# Side-chain choices in a minibinder for an autophagy-related protein

The target is an autophagy-related protein, or possibly one domain of it: MTKSSFKQEHDFEKRRAEAARIREKYPDRIPVIVEKAERSDIPNIDKKKYLVPADLTVGQFVYVIRKRIKLSAEKAIFIFVDNVLPPTGAIMSTIYDENKDEDGFLYVTYSGENTFGCHELP

The starting design is a 69-residue minibinder: SLNLTPEEYKAVIRALFAIGIFFEENVLPKLSKKDRKKLKKIIKALEKILFALMREGGKYVGVIDEVDQ

Folding the sequences together gives this model.
């Protein structure tokens, strides 16, 4: 069960209403919540909620996240959607349509490791 | 304030993403410590331009905004 501080800080009805409002006001954008993987040593992001252009690629979105957390260019970053590492060429709107939460947000986790849950290997 | 068509905004923004990603992934790791410092300054300038264009070109290419609610 993935823990999300955004979900803990805001009840479902408020999150759902906010995502719906964003989609109505900005139909060419997708609402995305960006959070750090719990056990990663990568820097925290100071803003969690993003309106992401629907035609942005995953690779372009990762580049933006790198700049928001001021990660040095030598350090790796990976993003995960529903515990899966999406292809860098995938379109964010496709990812959203397939993986959005019931509240209407897409939840994205970033980590310095390329294996989600590497601390819990079987 | 730029007199660019929607297609031109989109193309320039895509090109700047491609250049920034290429510099960081393919060029920066191969440089000496001294040359890496020089390229990092160029990349930072490129980032400023990219994010400014994304903000001003938002009606043609979306902008990643921080939404306070």
């Amino acid at each position: 069960m993935t823990k999300s501080s955004f979900k803990q800080e805001h009840d479902f009805e408020k999150r759902r209403a906010e995502a719906a409002r964003i989609r109505e006001k900005y139909p060419d954008r997708i609402p995305v919540i960006v959070e750090k993987a719990e056990r990663s040593d990568i820097p925290n992001i100071d803003k969690k909620k993003y309106l992401v252009p629907a035609d942005l690629t995953v690779g372009q979105f990762v580049y933006v996240i790198r700049k928001r957390i001021k990660l040095s260019a030598e350090k790796a970053i990976f993003i995960f959607v529903d515990n899966v590492l999406p292809p860098t060429g995938a379109i964010m709107s496709t990812i959203y349509d397939e993986n959005k939460d019931e509240d209407g947000f897409l939840y994205v986790t970033y980590s310095g490791e390329n294996t989600f849950g590497c601390h819990e290997l079987p | 304030s730029l007199n660019l068509t929607p297609e031109e905004y989109k193309a320039v923004i895509r090109a700047l993403f491609a250049i920034g990603i290429f510099f960081e992934e393919n060029v920066l790791p191969k440089l000496s410590k001294k040359d890496r410092k020089k390229l990092k300054k160029i990349i930072k300038a490129l980032e400023k331009i990219l994010f400014a264009l994304m903000r001003e070109g938002g009606k043609y290419v979306g902008v990643i905004d921080e939404v306070d609610q």

On one side of the site, a target helix presents Gln60, Tyr63 and Val64, followed by basic Arg66, Lys67 and Arg68 and a loop bearing Ala73 and Glu74. The binder's first two helices lie against this surface. Its following loop and third helix reach toward the target strand from Lys49 to Pro53 and a largely basic patch around Arg21, Lys25, Tyr26 and Arg29.

All structures are computed, and each verdict on binding is a prediction from the score of a modeled interface, not a measurement. Every trial starts from the best design so far, called the working design, and is compared with it.

## Around the target's Tyr63 and Lys67

Trial 1 makes the substitution E24Y in the binder's first helix, where Glu24 forms salt bridges with target Arg66 and Lys67 and rests against Ala73. The variant is inferior by the score. It cannot be placed reliably on the target, so its contacts offer no explanation, though a long, neutral aromatic side chain may fit this basic edge poorly.

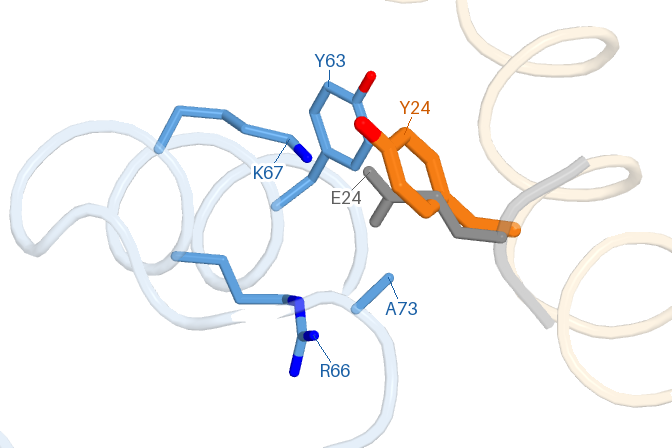
E24Y laid onto the earlier pose, with the old side chain gray, the new one orange, and target Tyr63, Arg66, Lys67 and Ala73 blue. Each close-up shows one of several predicted models, with close polar atoms joined by dashes; a bond that most other predictions lack is treated as absent in the text.

In trial 2, E47D shortens an acid on the binder's second helix that lies against target Lys67 and pairs with its charge. By the score this is far superior, and it becomes the working design. Asp47 keeps both interactions and also packs against and hydrogen bonds to target Tyr63, while binder Val67 gains contact with target Ile22. The shorter side chain probably fits more comfortably against the target helix.

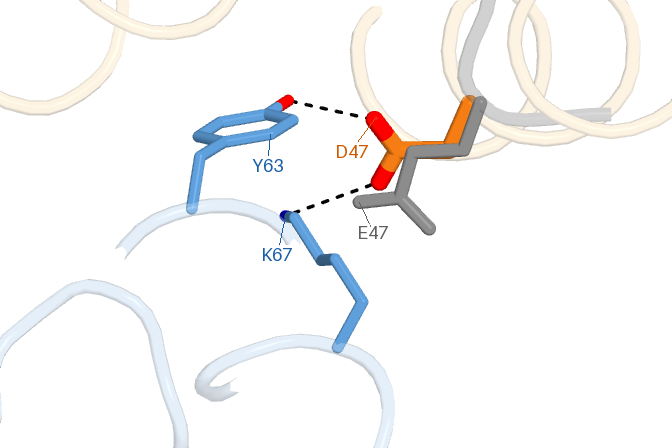
E47D beside target Tyr63 and Lys67.

## The binder loop beside the target strand

Trial 3 introduces V63S in the binder's loop, where Val63 touches target Tyr50 and Val64. The score rates it superior, and the serine is carried forward. The pose shifts, bringing Ser63 against target Lys47. Binder Lys59 now meets target Pro53 and Asp55, and binder Tyr60 makes a backbone hydrogen bond to target Arg29. Binder Lys10 and Arg14 give up their salt bridges to target Asp55, and binder Val67 leaves target Ile22. A small polar residue may let the loop settle more favorably.

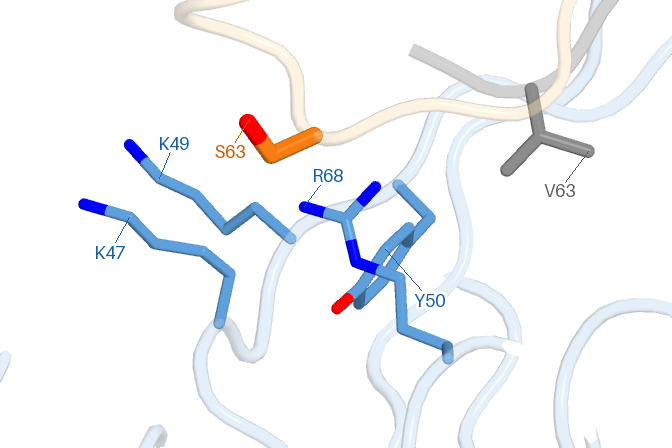
V63S with target Lys47, Lys49, Tyr50 and Arg68, the old binder laid onto the new pose.

Trial 4, S63L, replaces that serine and its contact with target Lys47 with a larger, hydrophobic side chain. The result is inferior by the score, so Ser63 stays. Leu63 finds target Leu51, but the pose moves again: the binder's Lys10 and Arg14 bridges return, and the new contacts of its Lys59 and Tyr60 disappear. Valine and leucine both seem to encourage a less favorable loop arrangement.

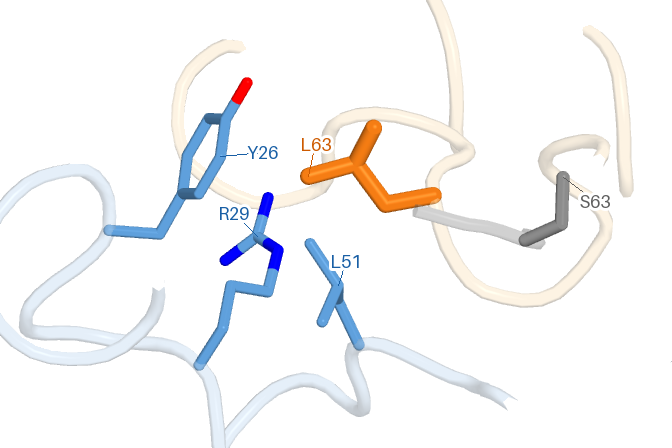
S63L with target Tyr26, Arg29 and Leu51, the old binder laid onto the new pose.

## The binder's paired helices and loop

Trial 5 reverses a charge with E24R, at the binder glutamate that bridges target Arg66 and Lys67. This variant is far inferior by the score. Arg24 lies against target Arg66, placing two positive charges together. Along the same helix, binder Phe17 loses target Leu56 and Val64, and binder Ile21 loses target Tyr63. Repulsion at the edge probably loosens the neighboring hydrophobic packing.

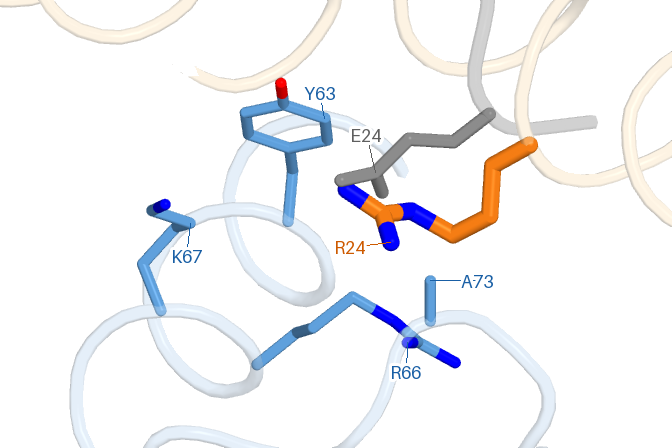
E24R among target Tyr63, Arg66, Lys67 and Ala73.

Trial 6 combines I21T and Y60W. Binder Ile21 packs against target Tyr63, and Tyr60 supplies the backbone hydrogen bond to target Arg29. Together they are far inferior by the score. Thr21 only grazes target Tyr63, Trp60 merely brushes target Arg29, Leu51 and Pro53, and binder Lys59 comes away from that proline. Either reduced hydrophobic packing or a disturbed loop could be responsible.

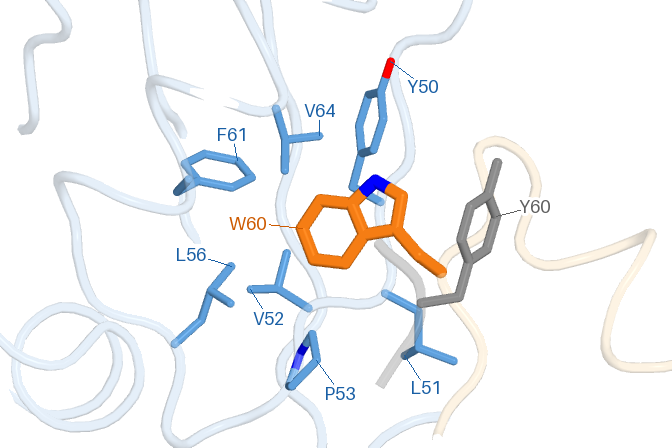
Y60W with target Tyr50, Leu51, Val52, Pro53, Leu56, Phe61 and Val64.

Trial 7 changes the same tyrosine alone, with Y60E putting an acid where the binder backbone meets target Arg29. The score places it far inferior to the working design. In a shifted pose Glu60 has no lasting partner, and binder Lys59, Glu66 and Val67 lose interactions with target Pro53, Arg68 and Tyr26, respectively. Although the tyrosine's bond is through backbone, its side chain may help shape the loop.

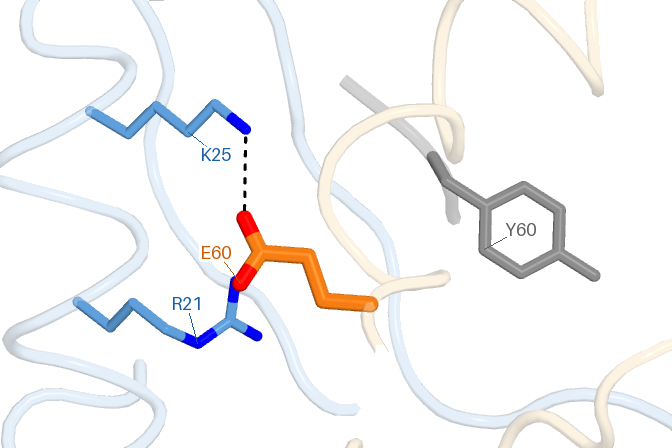
Y60E with target Arg21 and Lys25, the old binder laid onto the new pose.

In trial 8, D47Y puts an aromatic ring in place of the binder aspartate that engages target Tyr63 and Lys67. It proves far inferior by the score. No dependable pose emerges, so the cause is uncertain, but crowding would fit the earlier preference for aspartate over the longer glutamate.

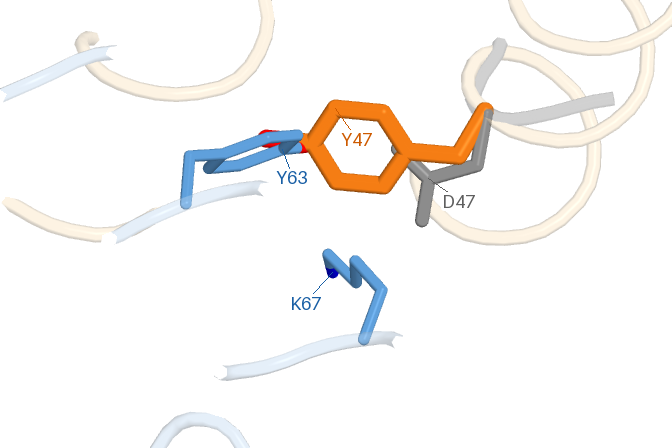
D47Y laid onto the earlier pose, beside target Tyr63 and Lys67.

## The two flanks of the site

Trial 9 pairs I64A with V67G in the binder's third helix. Ile64 packs among target Ile22, Lys49 and Leu51 and shares a backbone hydrogen bond with Lys49, while Val67 touches target Tyr26 and Leu51. By the score, the pair is far inferior. Neither new residue holds a steady contact and the pose shifts, costing binder Tyr60 its bond to target Arg29 and binder Asp68 its bridges to target Arg21 and Lys25. Lost side-chain surface and glycine's flexibility could both contribute, and their effects cannot be separated.

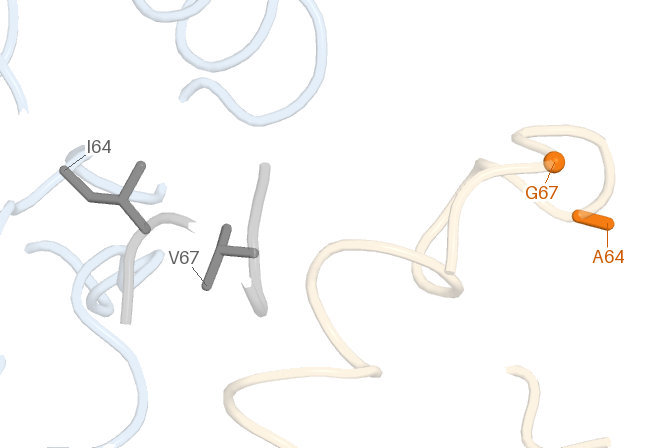
I64A and V67G, the old binder laid onto the new pose, with no target residue close enough to draw.

On the other flank, trial 10 makes I43W in the binder's second helix, where Ile43 only skims target Tyr63 and Lys67. The tryptophan is inferior by the score. It reaches target Ala73, but the salt bridge from binder Lys40 to target Glu74 is lost. The large ring may disturb this edge more than its new packing repays.

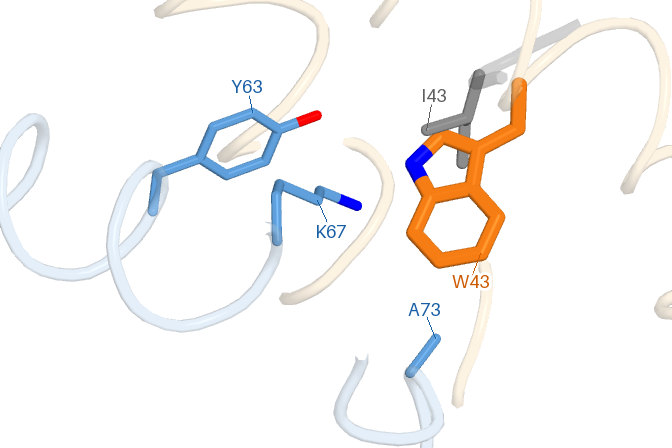
I43W near target Tyr63, Lys67 and Ala73.

Trial 11 introduces two acids, R14D and I64E. Binder Arg14 has no stable target partner at this stage, whereas Ile64 has its packing with target Ile22, Lys49 and Leu51 and its backbone bond. The combination is superior by the score, and both substitutions enter the working design. Asp14 hydrogen bonds to target Gln60. Glu64 bridges target Arg21 and Lys25, hydrogen bonds to Tyr26 and packs against Tyr26 and Leu51, despite the like charge of target Glu18 nearby. Among other changes, binder Lys10 regains target Asp55 and binder Asp68 loses its bridge to target Arg21. Better charge matching is a plausible reason, but neither substitution can take the credit alone.

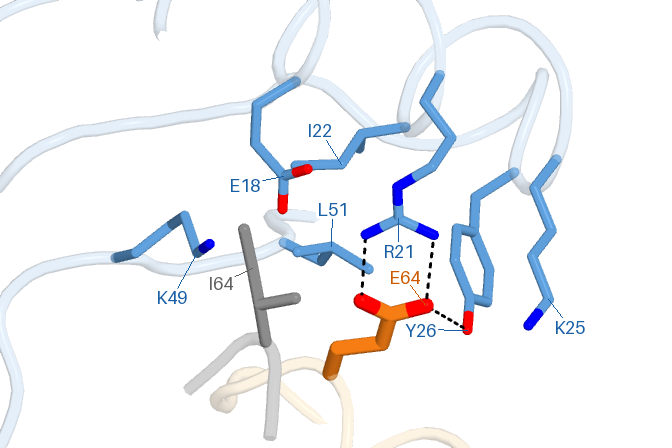
I64E among target Glu18, Arg21, Ile22, Lys25, Tyr26, Lys49 and Leu51.

## Polar contacts across the interface

Trial 12, D47A, removes the binder carboxylate that hydrogen bonds to target Tyr63 and bridges Lys67. The score is essentially unchanged, and Asp47 stays. Ala47 still touches target Lys67, while binder Glu24 picks up target Tyr63 and binder Val61 meets target Phe61. These contacts may compensate, and the series suggests that compactness matters more than charge at binder position 47.

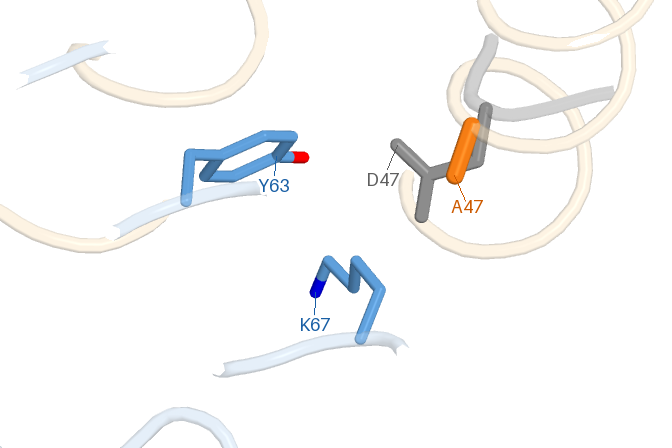
D47A beside target Tyr63 and Lys67.

In trial 13, D68N neutralizes a binder aspartate that hydrogen bonds to target Tyr26. The two designs are comparable by the score, so the aspartate is retained. Asn68 makes the same bond, which suggests that this contact needs no charge.

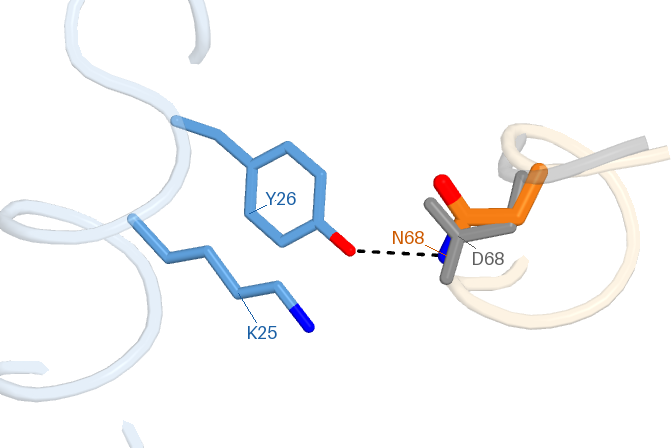
D68N near target Lys25 and Tyr26.

Trial 14 applies K40E to the binder lysine paired with target Glu74. It comes out about level by the score and is not adopted. Glu40 makes only glancing contact with target Ala73, which binder Glu24 no longer touches. The lost salt bridge apparently contributes little, as is common where water competes for both charges.

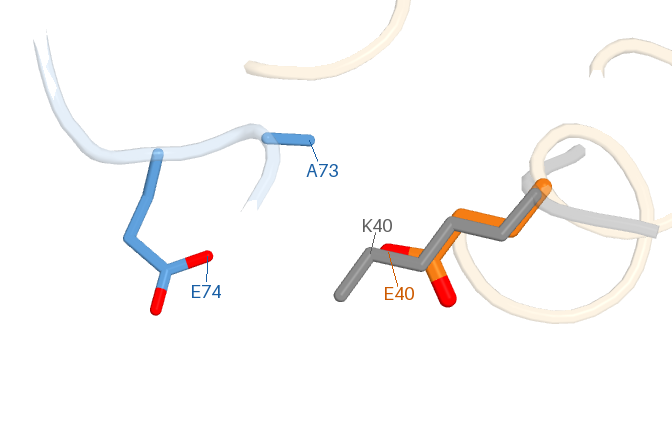
K40E near target Ala73 and Glu74.

## Along the target's Leu51 and Pro53

Trial 15 makes V61K in the binder's loop, where Val61 sits against target Pro53 and Val64. The lysine is far inferior by the score. In a shifted pose it makes a backbone hydrogen bond to target Arg29, but binder Tyr60 loses its own, binder Lys59 leaves target Pro53, and the backbone pairing of binder Gly62 with target Leu51 breaks. Valine probably anchors the loop on a nonpolar patch ill suited to a long, charged side chain.

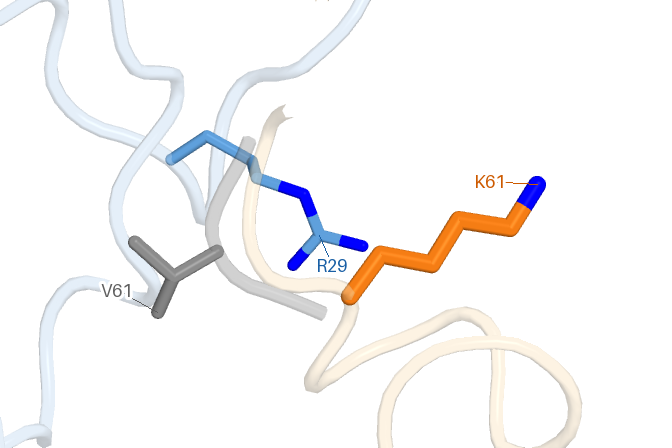
V61K with target Arg29, the old binder laid onto the new pose.

Trial 16, E64Y, exchanges the binder glutamate that engages target Arg21, Lys25, Tyr26 and Leu51 for an aromatic residue. By the score it is inferior. Tyr64 packs broadly against target Glu18, Ile22, Lys49, Tyr50, Leu51 and Phe105 and restores the backbone bond to Lys49, but the salt bridges are gone. Pairing with the basic patch seems to be worth more than this extra packing.

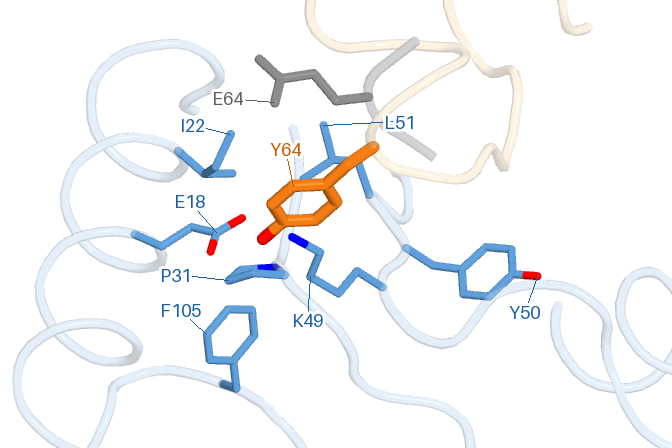
E64Y among target Glu18, Ile22, Pro31, Lys49, Tyr50, Leu51 and Phe105.

In trial 17, G62L adds a side chain to the binder glycine whose backbone pairs with target Leu51. The outcome is far inferior by the score. The backbone bond survives and binder Phe51 and Val61 gain contacts, yet binder Glu64 loses its hold on target Lys25 and Tyr26. Glycine may permit a loop geometry that positions the third helix.

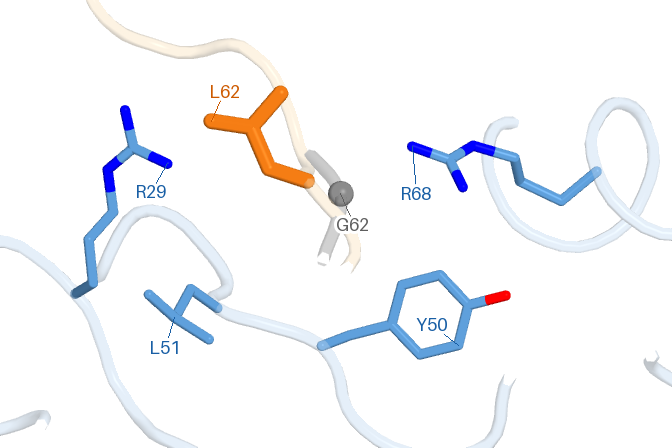
G62L with target Arg29, Tyr50, Leu51 and Arg68.

## The edge at the target's Arg66

Trial 18 tests E24H at the binder glutamate that bridges target Arg66 and Lys67 and touches Ala73. The score finds it roughly equivalent, and Glu24 remains. His24 hydrogen bonds to both basic residues and to the backbone of target Ala73, packing against all three and target Tyr63. Hydrogen bonds from a modestly sized ring can apparently stand in for the salt bridges.

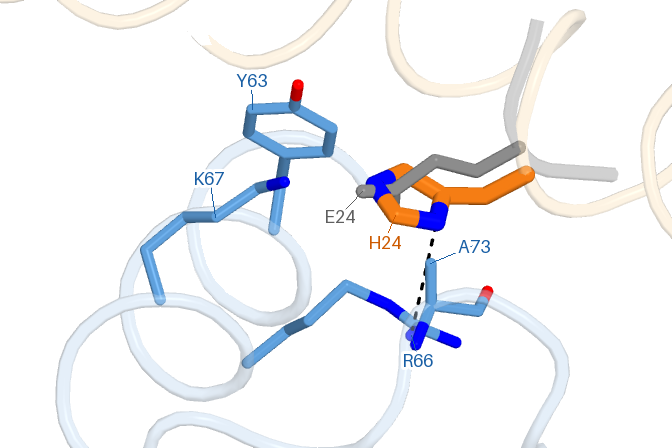
E24H among target Tyr63, Arg66, Lys67 and Ala73.

## The whole interface

The best design overall comes from trial 11 and carries R14D, E47D, V63S and I64E. It is far superior to the start by the score, and its interface is predicted with confidence.

Its sequence is: SLNLTPEEYKAVIDALFAIGIFFEENVLPKLSKKDRKKLKKIIKALDKILFALMREGGKYVGSEDEVDQ

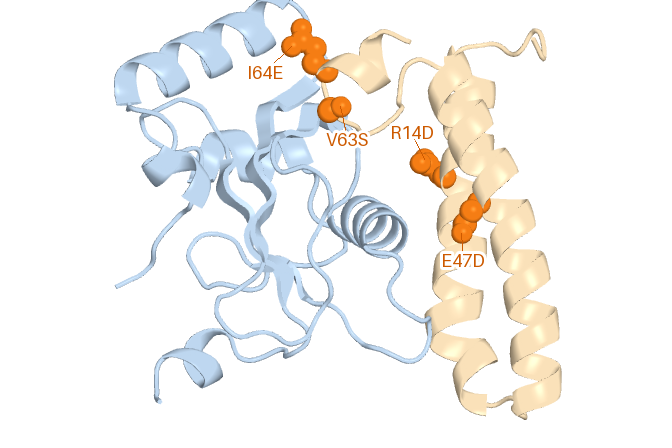
The final complex, with the target pale blue, the binder pale orange, and side chains that differ from the start as orange spheres.

Against the target helix, the predictions favor hydrophobic packing around Tyr63 and Lys67, supplied by binder Phe17, Ile21, Leu50 and Phe51, although none of these is varied alone. Binder position 47 does best with a compact residue, aspartate or alanine, and position 24 with glutamate or histidine to accept hydrogen bonds from target Arg66 and Lys67. The charges on binder Lys40 and Asp68 appear individually dispensable.

Along the target strand, the predictions favor a binder loop with tyrosine at 60, a compact hydrophobe at 61, glycine at 62 and a small polar residue at 63, followed by glutamate at 64 facing target Arg21 and Lys25. In the binder, they disfavor arginine or tyrosine at 24, large aromatics at 43 and 47, an acid at 60, lysine at 61, leucine at 62 or 63, and stripping the side chains from 64 and 67 together. Added packing is not expected to improve binding when it unsettles the contacts around it.